Scientist: The target is a thioredoxin-dependent peroxiredoxin from Alphaproteobacteria: MKFAIPFVAASLALGFATPAMAALKVGDTAPNFTTEAALGGKTHSFTLATALKKGPVVLYFFPAAFTSGCTAEAHAFAEAAADFEKQGATLIGLTAGNAERIKEFSSVECRDKFPVGLATPATISGYDVALPQKAGWTNRTSYVIGTNGKIAYVLSEMKPEGHITGTLAAVKALKAKKG

The starting design is a 94-residue minibinder: MSEEEARRQLLQLFRAFLLPGEAERELESVVRIAGSAEELYQMFKTGDPRLKDLLIELAAREPDPEVREYKKRFYMDAFGVDEEALERAIREAQ

Backbone model:
Amino acid sequence: MKFAIPFVAASLALGFATPAMAALKVGDTAPNFTTEAALGGKTHSFTLATALKKGPVVLYFFPAAFTSGCTAEAHAFAEAAADFEKQGATLIGLTAGNAERIKEFSSVECRDKFPVGLATPATISGYDVALPQKAGWTNRTSYVIGTNGKIAYVLSEMKPEGHITGTLAAVKALKAKKG
Amino acid sequence: MSEEEARRQLLQLFRAFLLPGEAERELESVVRIAGSAEELYQMFKTGDPRLKDLLIELAAREPDPEVREYKKRFYMDAFGVDEEALERAIREAQ
């Protein structure tokens, strides 16, 4: 006499097979955070949830203050800052590399056009932006976060090209959908 | 790890700090003095102190002061090379 074998055990293994991606995906909940952010030679407390009450947030992570790639990216975001504001979006950069120089970097290279703050370990982990080659630092990843607190756009790319244009296009697309 | 894979991993690290073009050129310079990308990657991964000495030498040999300054900044930031050691070696070579 042969028994029917219960099917149940195979289903549980599939739930753990999904590997973590290098960044959060569109539709994921953006983790809240509070950090000190520098703008205009002064620091202020920045809280994501508070900023989202005003509009979408463009949150970009960059590896370190005052490296040539990060400086070029900061210049391009600074040039576009008025365009983001026109779309009702808040722009903020977060980094952990050369963090003692964030205040100087915000004035010199970001040209006082947008705030720059510390990416804390909890924020780095929550946004999945760790740089594998340098412990404690972030990779180069840009997010657009909608007012509903969900990731609307992500670009995770170590080259600085595309981060400004991609985030601006995503903010415009969010505004068009609301309109 | 293959030589090609080591190059890819190192290039991602260099691109965290350097512009396109700069990252490729600098990687070739450091690979050349380290012997291979596999050897460079191993030195980096294990924290081999010889890596910092090689980078100081590369900065000190650089005749272009603008390129020398970005090498100095990059080696400090990416590899933790001591600023005083870099500045001393540059002064002695100039």

Where do they meet?

Colleague: Mostly on target loops, including Pro63, Thr67, Gln133, Lys134, Trp137 and Met158 to Glu161, and on a helix bearing Ser68 and Gly69. All structures and binding effects here are computed, not measured. Each round alters the best binder so far, the parent sequence, and is compared with it.

Scientist: Rate Phe44Tyr: helps, hurts, or neutral?

Colleague: It's predicted to help. Phe44, in the binder's third helix, rests against the target's Gln133. Tyrosine keeps that contact and adds a hydrogen bond to the Gln133 backbone, presumably through its hydroxyl. It joins the parent sequence.

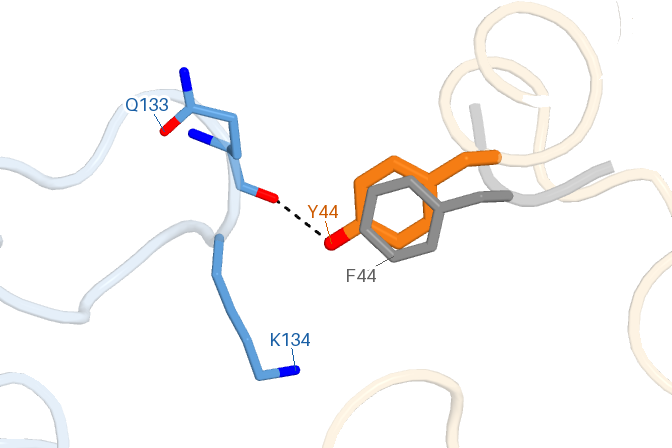
Phe44Tyr beside target Gln133 and Lys134, with the old side chain gray, the new one orange and target residues blue. Each close-up shows one of several predicted models, with close polar atoms joined by dashes; the discussion ignores those that don't recur across predictions.

Scientist: Up, down, or flat: binding after Ala78Val?

Colleague: Up, in the prediction. Ala78, in helix five, only grazes the target's Lys134. Valine makes a backbone hydrogen bond to it and lies against target Trp137, a likely fit for a greasy side chain. The binder's Ala16 also reaches Trp137, while its Phe17 loses that contact and backbone bonds to target Arg140 and Thr67 disappear. Val78 stays.

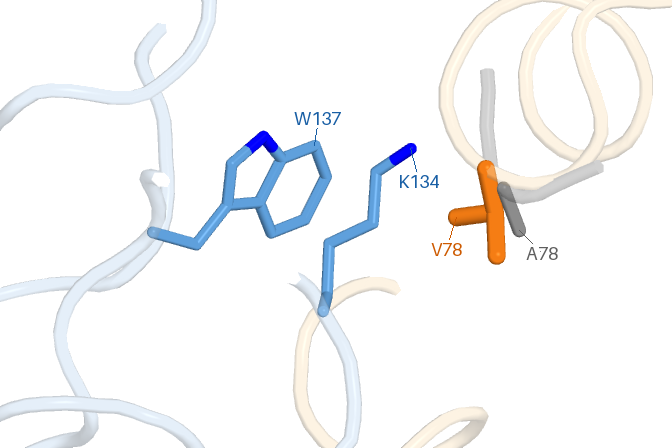
Ala78Val with target Lys134 and Trp137.

Scientist: How does binding shift, if at all, with Phe17Trp, Leu19Lys and Glu22Asp together?

Colleague: Predicted binding shifts sharply downward, and no reliable bound arrangement emerges. In the parent sequence, Phe17 ends helix one against the target's Thr67, its backbone bonded to those of Ser68 and Gly69. Binder residues Leu19 and, faintly, Glu22 touch Ser68. Tryptophan may crowd this close approach, but any of the replacements could be responsible. None is kept.

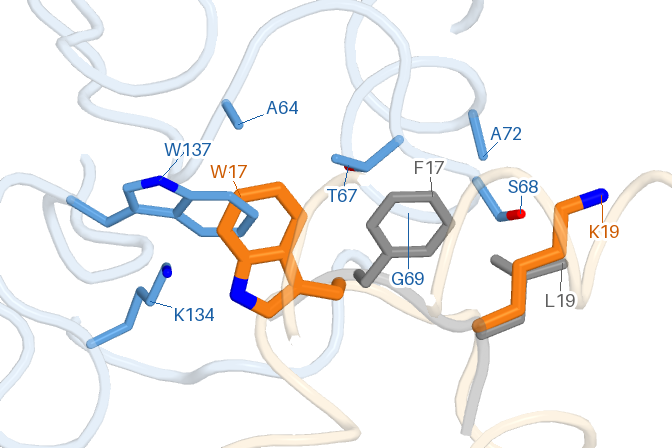
Phe17Trp and Leu19Lys laid onto the parent's pose, near target Thr67, Ser68, Gly69 and Trp137.

Scientist: Does Phe17Ala help, hurt, or do neither?

Colleague: It helps, by the prediction. Alanine preserves the Thr67 contact and the backbone pairing, and gains another backbone bond to Ser68. The binder's Arg15 regains its bond to target Arg140, and its Leu19 moves from Ser68 to Gly69. A small side chain probably lets the main chains settle together. Ala17 is carried forward.

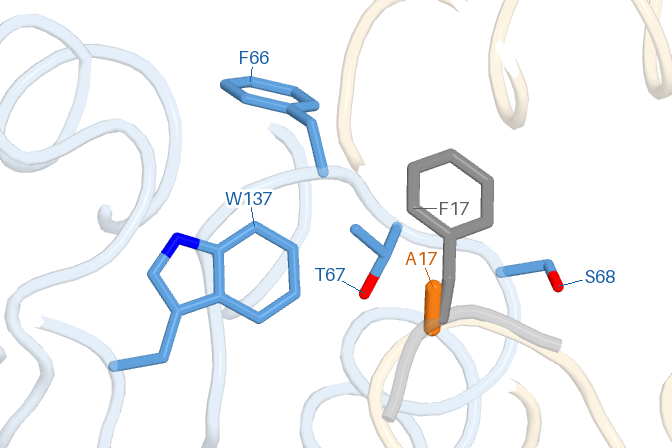
Phe17Ala with target Phe66, Thr67, Ser68 and Trp137.

Scientist: Up, down, or flat after Leu13Asn, Arg15Glu and Glu22Ser?

Colleague: Far down in the prediction, with no credible complex. In helix one, Leu13 lies against the target's Gln133 and Lys134, while Arg15 touches Met158 and Lys159 besides bonding to Arg140. Glu22, in helix two, hydrogen-bonds to Ser68. Losing leucine's nonpolar surface could matter, but the effects can't be separated. The parent sequence stands.

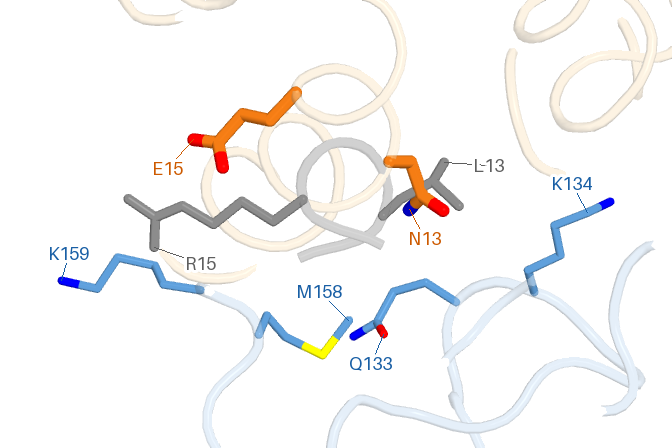
Leu13Asn and Arg15Glu placed on the parent's pose, near target Gln133, Lys134, Met158 and Lys159.

Scientist: What shift, if any, comes with Tyr75Ile?

Colleague: A steep predicted drop, again without a trustworthy pose, so it's discarded. Tyr75 has no lasting target contact, so the contacts don't explain this. Perhaps its ring supports the binder's own fold around helix five.

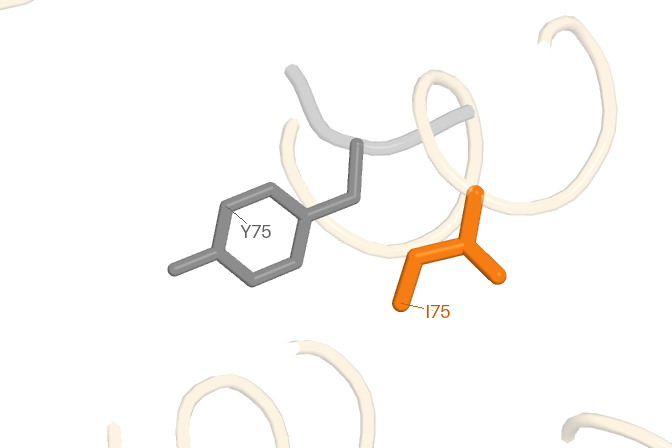
Tyr75Ile laid onto the parent's pose, with no target residue close enough to draw.

Scientist: Rate Val78Leu: helpful, harmful, or neutral?

Colleague: Harmful, as modelled. Leucine keeps the backbone bond to target Lys134 and the Trp137 contact, and also leans on Lys134. More contact isn't necessarily a better fit: valine beats both alanine and leucine, suggesting a spot that suits its intermediate size. Val78 remains.

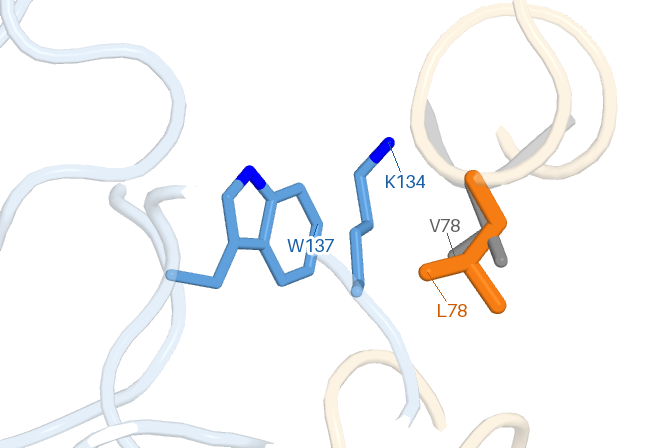
Val78Leu with target Lys134 and Trp137.

Scientist: Is binding up, down, or flat with Arg15Ala, Tyr41Trp and Arg73Gln?

Colleague: Predicted binding is up. Ala15 gives up arginine's contacts, merely brushing target Arg140 and Met158. In helix three, Trp41 reaches the target's Gln133, where tyrosine had no regular contact. In helix five, Gln73 removes a positive charge close to target Arg101. Added packing and reduced repulsion are both plausible, though no single replacement can take the credit. All three enter the parent sequence.

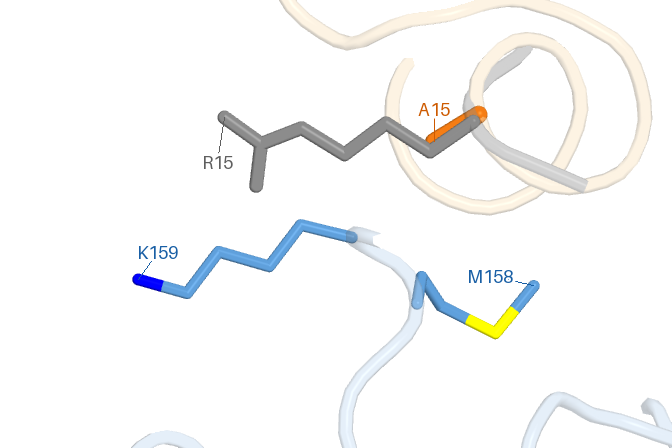
Arg15Ala with target Met158 and Lys159.

Scientist: Can you tell me how binding shifts, if at all, with Arg8Glu?

Colleague: It's predicted to stay about level. Neither side chain at this helix-one position holds onto the target, which may be why reversing the charge matters little. Arg8 stays.

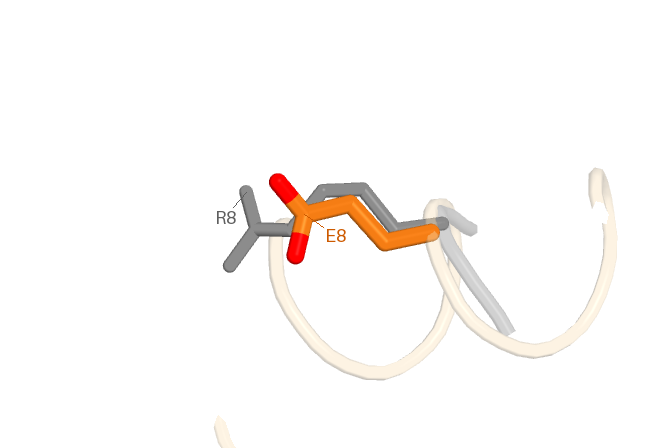
Arg8Glu, with no target residue near enough to show.

Scientist: Leu19Thr: helps, hurts, or neutral?

Colleague: Neutral, in the prediction. This binder loop residue exchanges contact with the target's Gly69 for contact with Ser68, apparently an even trade. Leucine is retained.

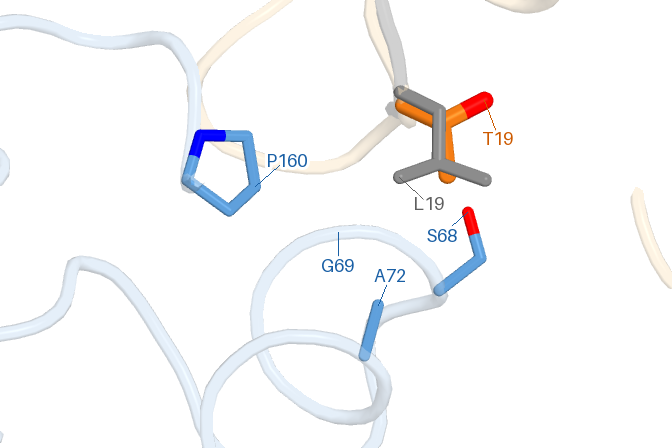
Leu19Thr with target Ser68, Gly69, Ala72 and Pro160.

Scientist: Up, down, or flat for Arg7Tyr, Glu38Ala and Glu57Asp?

Colleague: Essentially flat, as computed. These positions, in helices one, three and four, have no sustained target contact before or after. The binder's Ala17 gains a backbone bond to target Thr67, without evident benefit. The parent sequence is unchanged.

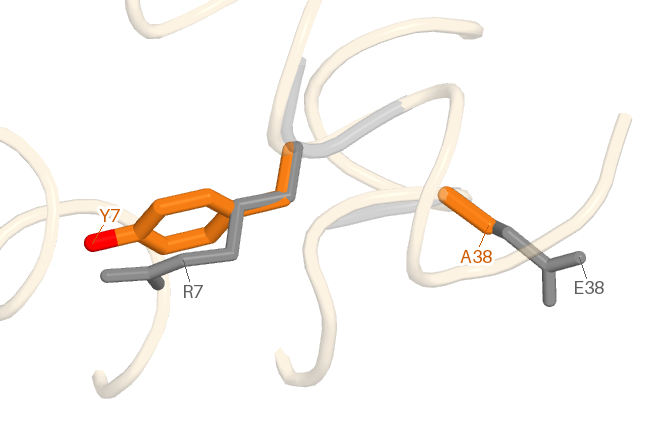
Arg7Tyr and Glu38Ala, with no target residue within drawing distance.

Scientist: Does binding shift with Gln73Asn?

Colleague: Not appreciably, in the prediction. Glutamine only skims the target's Arg101, and the shorter asparagine loses touch. Both are uncharged, and that faint contact seems dispensable. Gln73 stays.

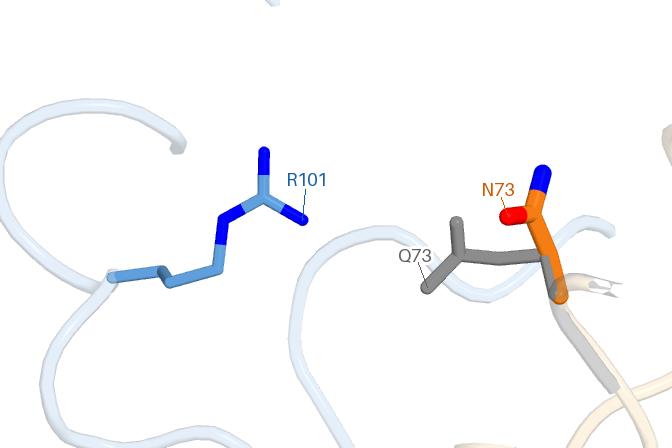
Gln73Asn with target Arg101.

Scientist: Rate Ala15Glu, Leu19Ile and Asp77Gly together: help, hurt, or neutral?

Colleague: They're predicted to hurt. Asp77, in helix five, sits against the target's Thr67 and hydrogen-bonds to Asn98; glycine loses both interactions and may loosen the helix. Ile19 weakens the Gly69 contact, while Glu15 remains as marginal as alanine. Elsewhere, binder Ala16 trades Trp137 for Leu131, Ala17 swaps a backbone bond from Ser68 to Thr67, and Gln73 bonds to Arg101. Losing aspartate is a plausible cause, but it isn't isolated. The set is dropped.

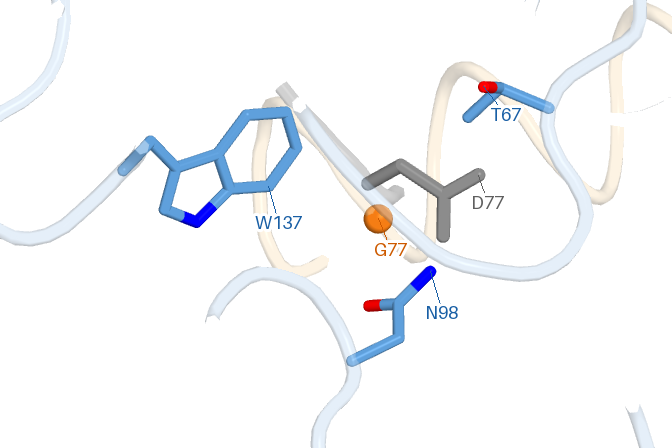
Asp77Gly with target Thr67, Asn98 and Trp137.

Scientist: Up, down, or flat: binding after Leu19Met?

Colleague: About flat, as modelled. Methionine keeps the contact with target Gly69 and extends to Ala72 and Pro160, perhaps too flexibly to gain from it. Leu19 remains.

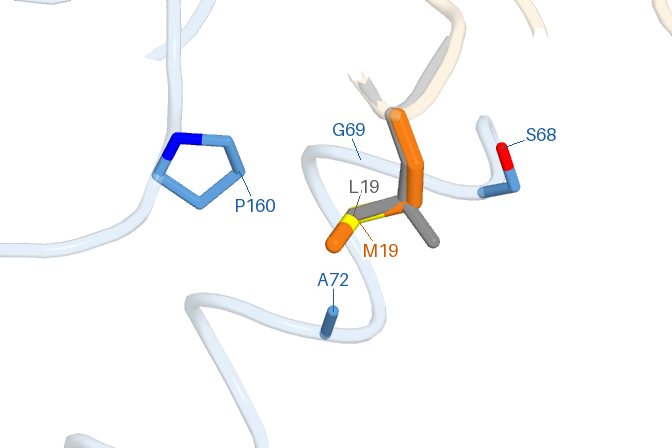
Leu19Met, with the old binder laid onto the new pose, near target Ser68, Gly69, Ala72 and Pro160.

Scientist: How does binding shift, if at all, with Tyr44Phe?

Colleague: Downward, in the prediction. Without the hydroxyl, the hydrogen bond to the target's Gln133 backbone vanishes and the ring hardly meets that residue. This reversal supports the reading of the first round, and Tyr44 stays.

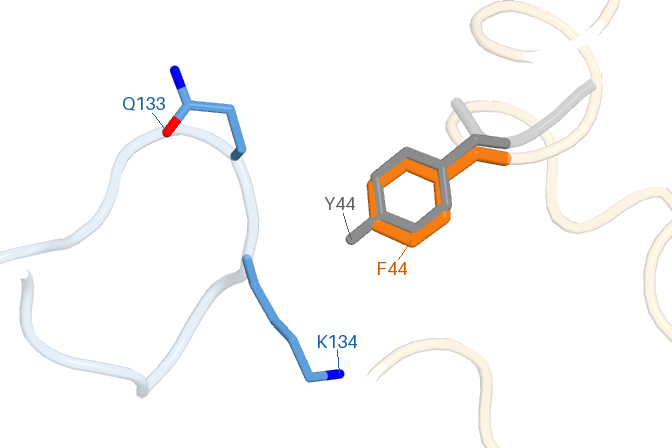
Tyr44Phe with target Gln133 and Lys134.

Scientist: Does Leu13Lys help, hurt, or leave things alone?

Colleague: It's predicted to hurt badly, leaving no dependable pose. Leucine nestles against the target's Gln133 and Lys134, whereas lysine would bring a positive charge beside another. Since the variant containing Asn13 also fares very poorly, lost nonpolar packing may be the shared cause. Leu13 is kept.

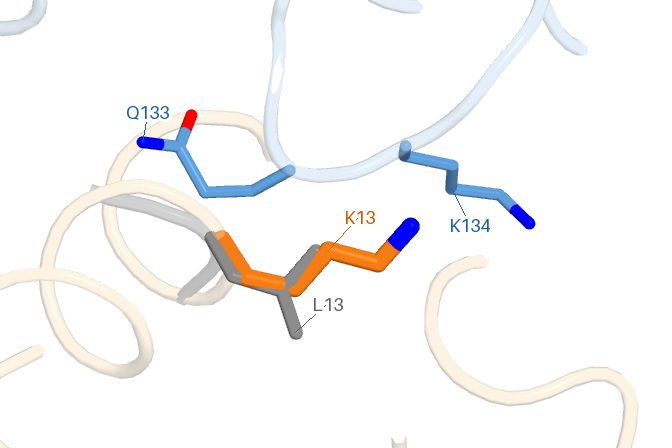
Leu13Lys placed on the parent's pose, near target Gln133 and Lys134.

Scientist: Which design comes out best overall?

Colleague: The one from round eight, carrying Arg15Ala, Phe17Ala, Tyr41Trp, Phe44Tyr, Arg73Gln and Ala78Val. Its predicted binding is far better than the starting design's, and its interface is modelled with confidence.

Its sequence is: MSEEEARRQLLQLFAAALLPGEAERELESVVRIAGSAEELWQMYKTGDPRLKDLLIELAAREPDPEVREYKKQFYMDVFGVDEEALERAIREAQ

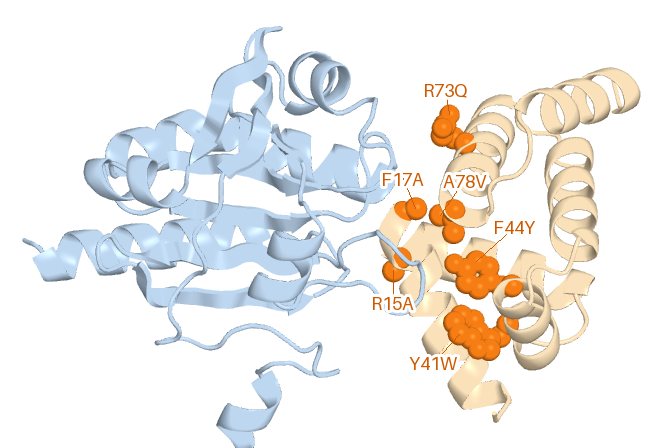
The whole final complex, with the target pale blue, the binder pale orange and side chains that differ from the start as orange spheres.

Scientist: So what does this target want from a binder?

Colleague: The predictions favor surrounding the target's Gln133, with nonpolar leucine at binder position 13 and a hydrogen-bonding tyrosine at 44, joined by Gln9, Gln12 and Trp41. At 17 they favor small alanine, its backbone paired with target Ser68 and Gly69. At 78 they favor mid-sized valine against Trp137, which the binder's Ala16 also touches.

The binder's Glu22 and Asp77 supply hydrogen bonds to target Ser68 and Asn98, and an uncharged residue at 73 looks sensible near Arg101, though these contributions aren't established separately. Position 19 tolerates threonine or methionine. The predictions argue against lysine at 13, phenylalanine at 17 or 44, alanine or leucine at 78, and isoleucine in place of Tyr75, even though that tyrosine has no steady hold on the target.